# Reshaping a nanobody against a streptococcal binding protein

A phenylalanine sits in a loop beside a run of helices, the only aromatic residue in a site of aliphatic, polar and charged side chains. It belongs to our target, a Streptococcus sequence annotated as a branched-chain amino acid ABC transporter substrate-binding protein, possibly just one domain of it.

Target: MAVNDFNTIDAIGTNQEGDLTLLIADHLDWRDEKKHLLILQTKINRYLDFIQDEEYKEYFEGEFSQFIIDIHFQFGWSENCRKFLKQVVEITKPLNIIIRIETDV

Starting nanobody: QVQLVESGGGLVQAGGTLKLSCAASGSIFSNANVAWYRQAPGKQRELVASIPNADFTYYADSVKGRFTISKDNAENTLYLRMNSLKPEDTAVYYCKASGILVTGYGSYWGQGTQVTVSS

The two are predicted to dock like this:
């Protein structure tokens, strides 16, 4: 399970610059866009809680000044998803959380 | 703003049952990730149970099968029913509501309710 598994971080590690990097693996297609966006929003909320509550400190020593949420879309992303994530970027920027997108298509 | 108030804590013997409640001052629970956390003395706060959306519930391994989270959106109340309590469950229990809300990302915590389980 990946993006629709709301109790997990799909992958977590540090990049070469020492930023904490968290992966969302989105394996869902866009046939049910409304449901898919709800699933994605729910997953992102879990990641924001994980960062803001400093849950990562159970696994990583040290302080982090920047966090990266990488979202990997297996089936691309819809226009409404792009609009949604633009809003997420504006909300997360003051939190020093960068949203990055990667697609298979 | 939104206020969360926990109640239902207390002293109970091992094996006992308690039901915690968390009342919200606004209609926040229908769209938020709602959760119970706990913090034992000298430990970090830990997630106990959550309802991230209407179709899913989560429980920490240490409480699975013993604790049940539920919510009542009409009453703006979150619940935690705790059965088969153990001394290790002794902690301050906190209600949390969080997520991307109308005004952006929000995170609201109650002030906590003490649960003490005696052996």
């Amino acid at each position: 399970m990946a993006v629709n598994d709301f109790n997990t971080i799909d992958a977590i590690g540090t990049n070469q610059e020492g930023d904490l990097t968290l992966l969302i693996a989105d394996h869902l297609d866009w046939r049910d866009e409304k449901k898919h966006l709800l699933i994605l929003q729910t997953k992102i909320n879990r990641y924001l809680d994980f960062i803001q509550d400093e849950e990562y400190k159970e696994y990583f020593e040290g302080e982090f000044s920047q966090f990266i949420i990488d979202i990997h879309f297996q089936f691309g992303w819809s226009e409404n998803c792009r609009k949604f994530l633009k809003q997420v970027v504006e909300i997360t920027k003051p939190l020093n959380i960068i949203i990055r997108i990667e697609t298979d298509v | 703003q939104v206020q969360l108030v926990e109640s239902g804590g207390g002293l109970v013997q091992a094996g006992g049952t308690l039901k915690l409640s968390c009342a919200a001052s606004g209609s926040i629970f229908s769209n938020a990730n709602v959760a119970w956390y706990r913090q034992a003395p000298g430990k970090q706060r830990e997630l106990v149970a959550s309802i991230p959306n209407a179709d899913f519930t989560y429980y920490a391994d240490s409480v699975k099968g013993r604790f049940t989270i539920s919510k009542d959106n009409a009453e703006n109340t979150l619940y935690l029913r705790m059965n088969s309590l153990k001394p290790e469950d002794t902690a301050v229990y906190y209600c949390k509501a969080s997520g991307i809300l109308v005004t952006g990302y929000g995170s609201y915590w109650g002030q906590g309710t003490q649960v003490t389980v005696s052996s």

Every structure and outcome here is a computed prediction, and none is measured at the bench. Residues are numbered sequentially along each chain, without an antibody numbering scheme. Each mutant carries one or more swaps in the nanobody and is compared with the parent, the best design so far. The starting nanobody has no reliably predicted position on the target.

## 1. I100→L

Under I100→L, predicted affinity for the target goes up. The nanobody now adopts a defined pose, with L100 in CDR3 resting against target L48 and I91 and hydrogen bonding through its backbone to target N45. Both side chains are hydrophobic, so shape probably matters: leucine branches farther from the backbone and may fit this patch more easily. This mutant becomes the parent.

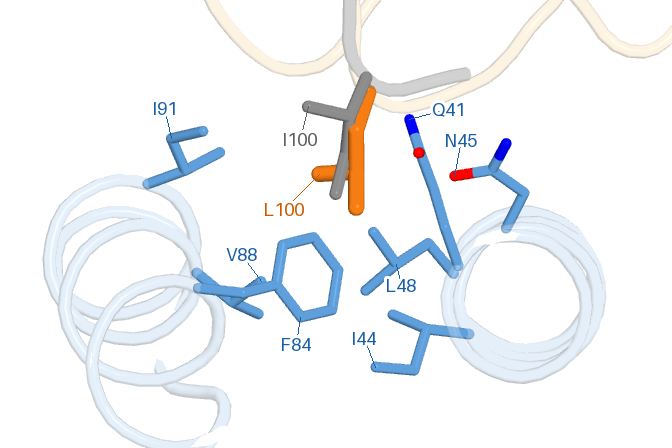
I100→L near target N45, L48 and I91, with the old side chain gray, the new one orange and target residues blue. These views use one predicted model apiece and draw its polar contacts as dashes; a bond that most other predictions lack is treated as absent in the text.

## 2. V102→P

Following V102→P, the complex shows essentially unchanged predicted binding. Neither residue makes lasting contact with the target from this CDR3 position, and the loop seems to tolerate proline's rigidity. The parent stays.

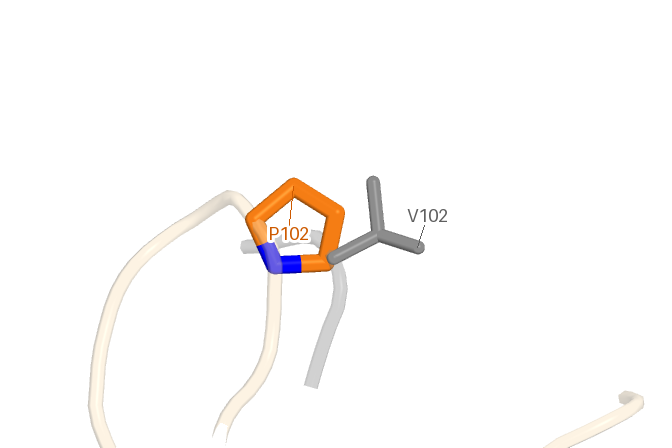
V102→P, with no target residue close enough to draw.

## 3. P52→K

If you make P52→K in this binder, predicted binding goes down. The CDR2 proline lies against target F6 and T42, whereas the lysine mutant has no dependable pose. Replacing a compact ring with a flexible, charged chain may loosen that fit in this parent. P52 stays for now.

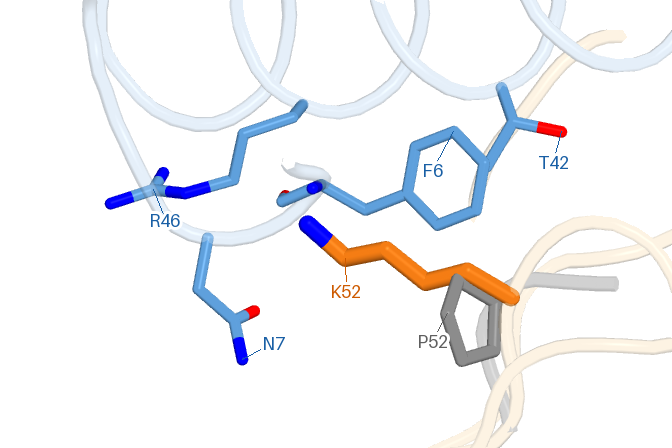
P52→K overlaid on the parent's pose, near target F6, N7, T42 and R46.

## 4. Y58→S + G104→N + Y105→S

Under these three swaps, predicted affinity falls sharply, and the pose becomes uncertain. In the parent, Y58 in CDR2 leans on target N7, and G104 in CDR3 grazes target I91. Its neighbor Y105 covers target L48 and Q52 and hydrogen bonds to target D49. Losing two aromatic rings is a plausible cause, but the swaps cannot be judged separately. None is kept.

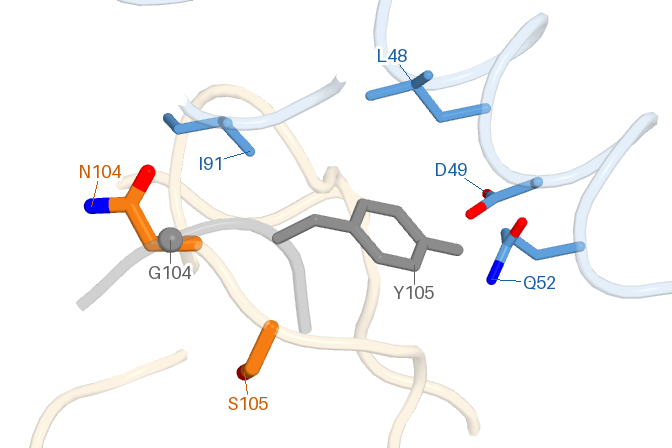
Y105→S and G104→N overlaid on the parent's pose, near target L48, D49, Q52 and I91.

## 5. N33→L + P52→K + N53→T

Following N33→L + P52→K + N53→T, the complex shows improved predicted binding. In CDR1, N33 only brushes target D49, while L33 nestles against target F6 and N45. K52 trades proline's contacts for one with target L38. T53 gives up the asparagine's packing on target L38 and T42, along with its hydrogen bond to the latter.

Elsewhere, binder F56 reaches target I39, and binder S98 gains a hydrogen bond to target N45 as the L100 backbone loses one. Because P52→K hurts predicted binding on its own, its effect appears to depend on its companions, perhaps because L33 takes over the contact with target F6. All three swaps carry forward.

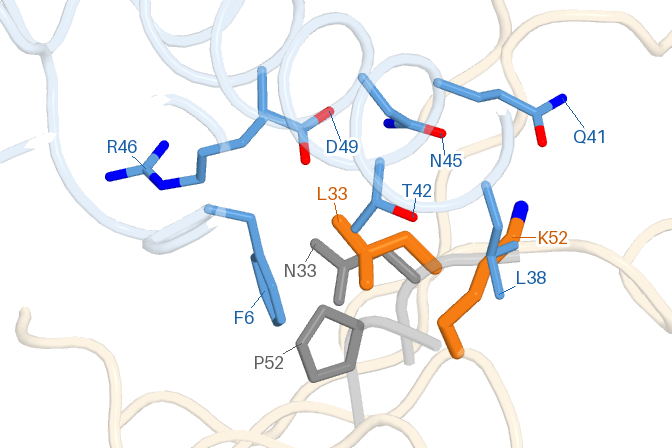
N33→L and P52→K near target F6, L38, Q41, T42 and N45.

## 6. G99→L

If you make G99→L, predicted binding goes up. Both residues only skim target N45, so direct contact explains little. The gains lie elsewhere: binder K52 and the L100 backbone each hydrogen bond to target Q41, and L100 now rests on target N45. Replacing flexible glycine may steady CDR3 in a useful shape. This mutant is the new parent.

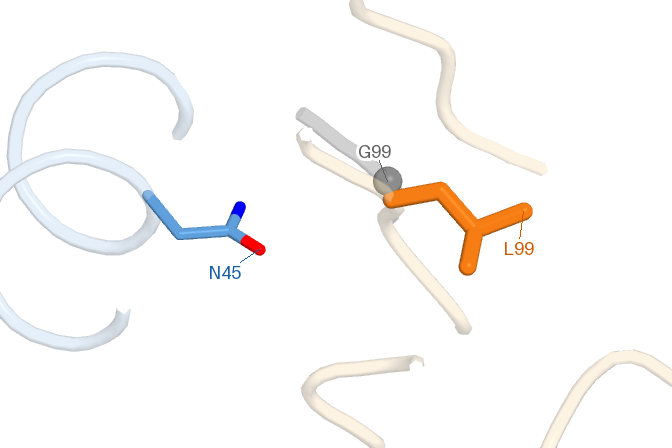
G99→L beside target N45.

## 7. L100→N

Under L100→N, modelled affinity drops steeply, leaving no reliable pose. L100 sits among target I44, N45, L48 and I91, with backbone hydrogen bonds to target Q41 and N45. Asparagine has a similar shape and could still offer those backbone bonds, so the likely problem is a polar amide on a largely hydrophobic patch. L100 stays.

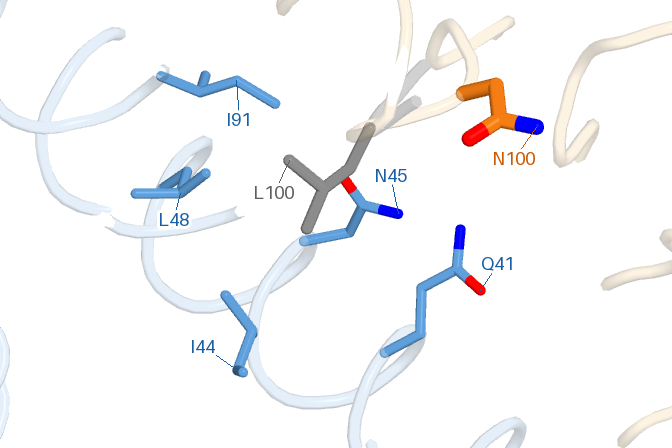
L100→N among target Q41, I44, N45, L48 and I91.

## 8. Y58→L + G104→P + Y105→L

Following these swaps, the complex shows severely impaired predicted binding and no clear pose. Y58 normally touches target F6 and N7, and G104 lies at the edge of target I91. Leucine at 105 remains hydrophobic but cannot reproduce tyrosine's hydrogen bond to target D49, while proline at 104 could distort the loop. Their separate effects are unknown, and the parent stands.

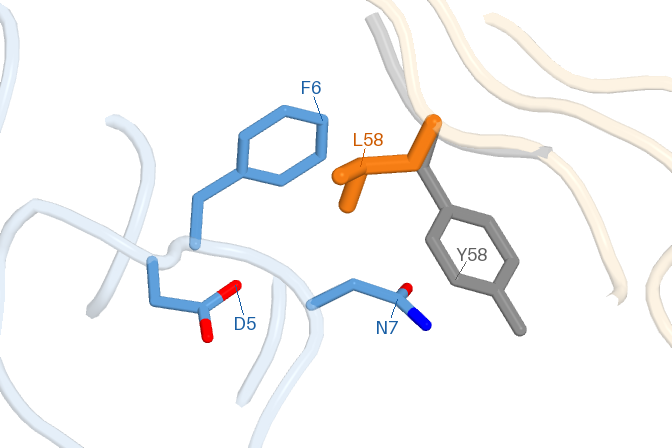
Y58→L overlaid on the parent's pose, near target D5, F6 and N7.

## 9. K52→Y

If you make K52→Y, predicted binding goes down a long way, and the pose is no longer trustworthy. Lysine lays its carbon chain along target L38 and T42 and hydrogen bonds to target Q41. A broad, stiff ring probably cannot follow the same path. K52 is retained.

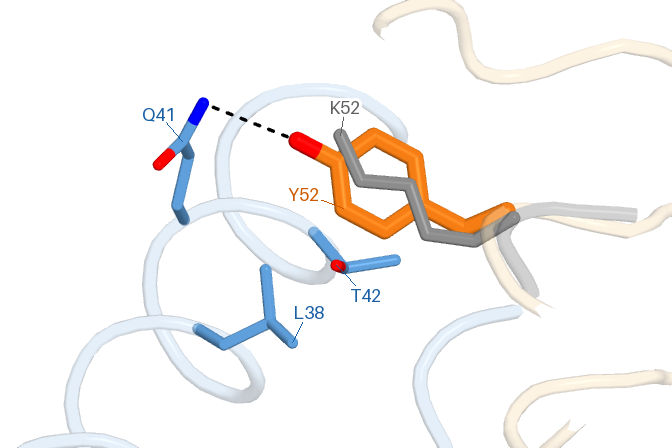
K52→Y near target L38, Q41 and T42.

## 10. S98→E

Under S98→E, predicted affinity plunges and the nanobody has no settled placement. The small CDR3 serine hydrogen bonds to target N45 and D49. Glutamate is longer and would bring a negative charge close to that aspartate, so crowding and repulsion are both plausible. S98 stays.

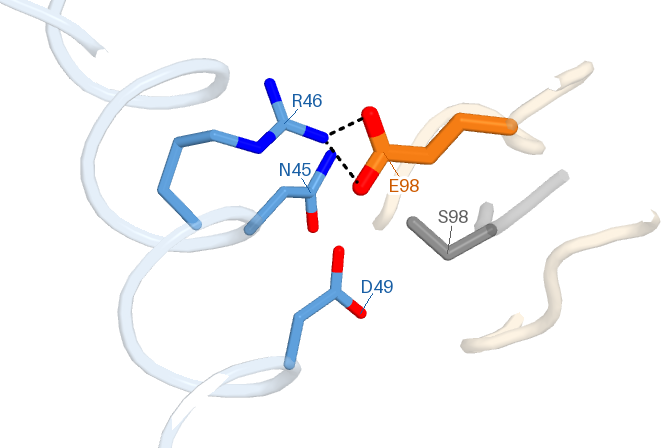
S98→E near target N45, R46 and D49.

## 11. Y58→G

Following Y58→G, the complex shows greatly improved predicted binding. The ring's contacts with target F6 and N7 give way to a backbone hydrogen bond to N7. Binder S50 also bonds to that asparagine, and framework Y37 bonds to target E55.

Removing the ring may let the nanobody settle closer, a reminder that a side chain can touch the target and still be in the way. The serine and leucine tried here earlier came with CDR3 swaps, so they say little about position 58 itself. G58 carries forward.

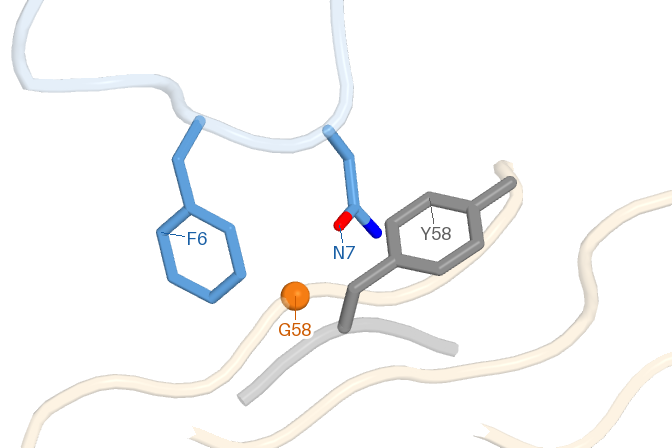
Y58→G beside target F6 and N7.

## 12. A54→E + F56→L + V102→P

If you make these three swaps, predicted binding goes up. In CDR2, L56 keeps phenylalanine's contacts with target F6 and I39 and exchanges target T42 for L38, an aliphatic partner that suits leucine. Position 54 has no lasting contact before or after. V102 by now rests on target Q87, while P102 only brushes target Q87 and I91.

The contacts make L56 a tempting explanation, but no mutant isolates it. All three swaps enter the parent.

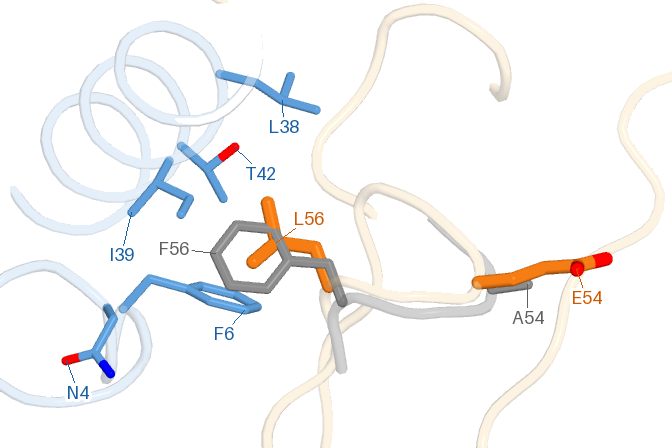
F56→L and A54→E, with target F6, L38, I39 and T42.

## 13. K52→R + L56→K + G58→E

Under this trio of CDR2 swaps, modelled affinity falls heavily, with no convincing pose. Arginine puts a bulkier tip where K52 meets target Q41. Lysine brings charge to L56's hydrophobic partners, target F6, L38 and I39, and glutamate adds a side chain where G58 approaches target N7. Any of these could be responsible, and none is kept.

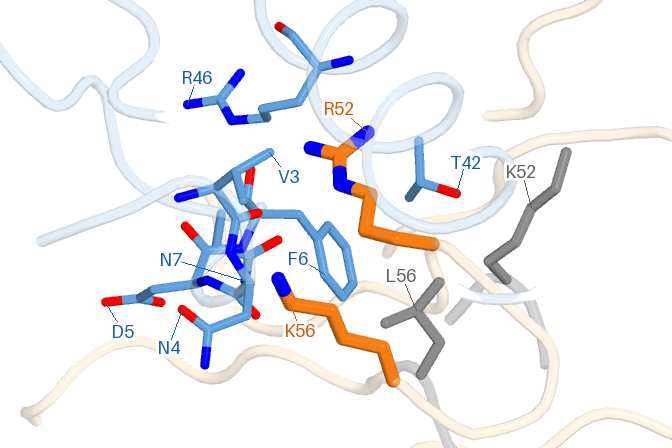
K52→R and L56→K overlaid on the parent's pose, near target F6, N7, T42 and R46.

## 14. Y105→E

Following Y105→E, the complex shows much weaker predicted binding and loses its defined pose. Glutamate lacks the ring that covers target L48 and Q52, and it offers target D49 a like charge in place of a hydrogen bond donor. Both changes probably count against it. Y105 stays.

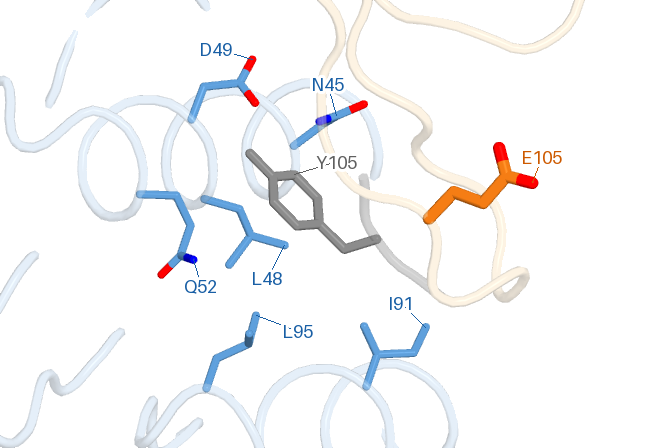
Y105→E overlaid on the parent's pose, near target L48, D49 and Q52.

## 15. L99→T

If you make L99→T, predicted binding stays about where it is. Threonine, like leucine, only skims target N45. This fits the idea that the earlier gain comes from replacing glycine, with little need for leucine in particular. The parent keeps L99.

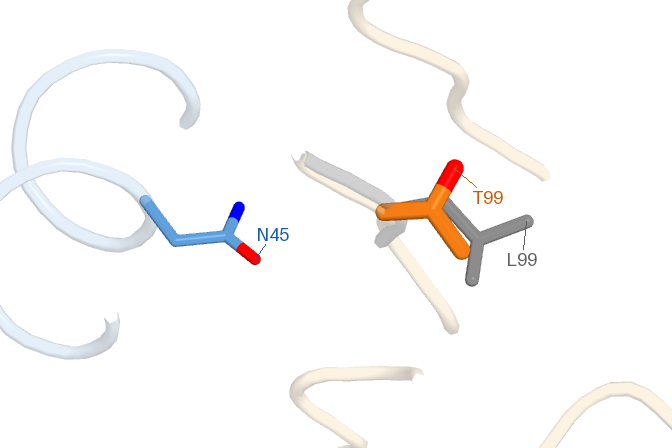
L99→T beside target N45.

## 16. L33→P + K52→Y + L56→I

Under these swaps, predicted affinity drops sharply and the pose is unresolved. L33 spans target F6, T42, N45 and R46, a reach proline is unlikely to match. Isoleucine changes the shape presented to target F6, L38 and I39. K52→Y, which removes the lysine that bonds to target Q41, is already damaging alone in an earlier parent and could be enough here. The parent stands.

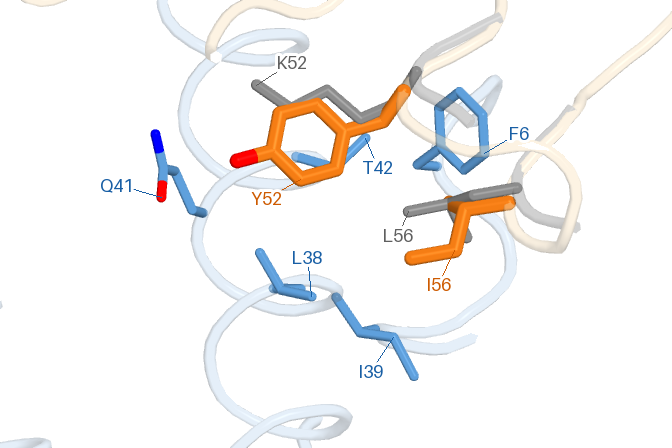
L56→I and K52→Y near target F6, L38, I39, Q41 and T42.

## 17. Y105→V

Following Y105→V, the complex shows badly impaired predicted binding, without a dependable pose. Valine is uncharged, so repulsion cannot explain every loss at this position. It probably falls short of target L48 and Q52, and it has no hydroxyl for target D49. Y105 is retained.

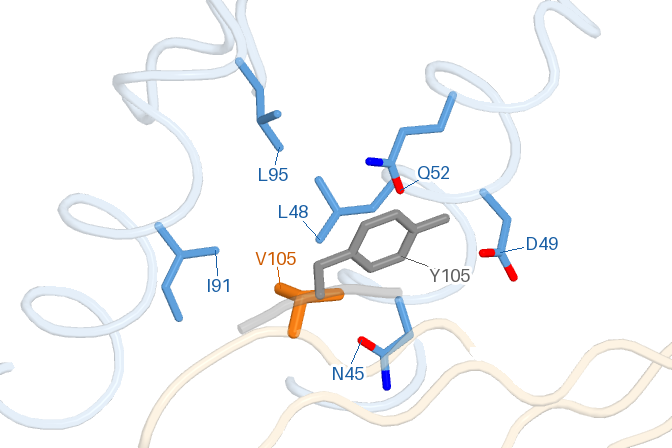
Y105→V near target L48, D49 and Q52.

## 18. L33→D + L56→V + T57→I

If you make L33→D + L56→V + T57→I, predicted binding goes down steeply, and no reliable pose remains. In the parent, L33 and L56 both rest on target F6, which T57 only grazes. Aspartate puts charge beside that ring, and valine shortens the reach toward target L38 and I39. Poorer hydrophobic packing is a reasonable guess, though no single swap can be blamed. The parent stays.

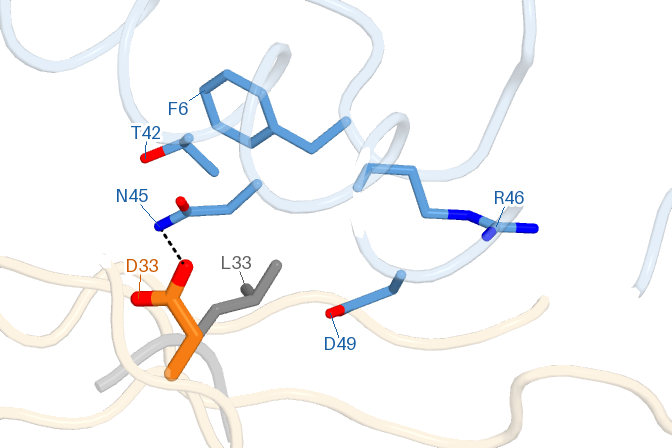
L33→D near target F6, T42, N45, R46 and D49.

## The resulting design

The best design is mutant 12, carrying N33→L + P52→K + N53→T + A54→E + F56→L + Y58→G + G99→L + I100→L + V102→P. It is predicted to bind far better than the starting nanobody, with a confidently modelled interface.

Final nanobody: QVQLVESGGGLVQAGGTLKLSCAASGSIFSNALVAWYRQAPGKQRELVASIKTEDLTGYADSVKGRFTISKDNAENTLYLRMNSLKPEDTAVYYCKASLLLPTGYGSYWGQGTQVTVSS

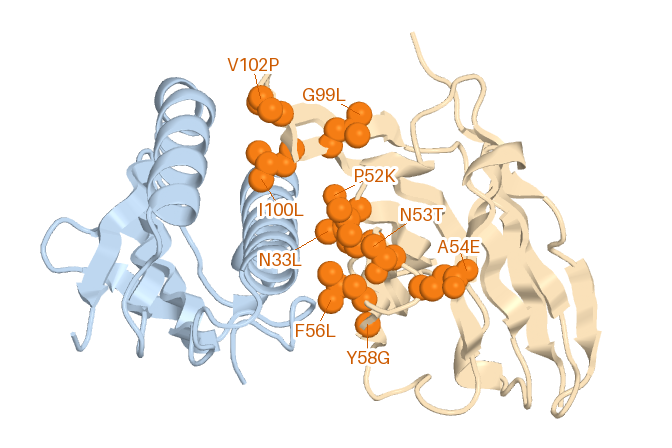
The final complex, with the target pale blue, the binder pale orange and side chains that differ from the start as orange spheres.

## What this target wants

In CDR3, the predictions favor leucine at 100 for the patch around target I44, L48 and I91, and tyrosine at 105 to cover target L48 and Q52 while bonding to D49. They favor a small hydrogen bonding residue at 98, between target N45 and D49. At 99, either leucine or threonine serves.

Around target F6, the favored design places leucines at 33 and 56, although neither is tested alone. Alongside them, lysine at 52 reaches target Q41, and glycine at 58 lets the backbone meet target N7.

Unchanged residues complete the modelled interface. Binder K96 forms salt bridges with target D49 and D53, and binder S50 bonds to target N7. In the framework, Y37 bonds to target E55, Q44 rests on target E58, and L47 lies against target N7 and R46.

The predictions disfavor acidic side chains at binder 98 or 105 near target D49, a polar amide at 100, a short side chain at 105, and tyrosine at 52 or 58.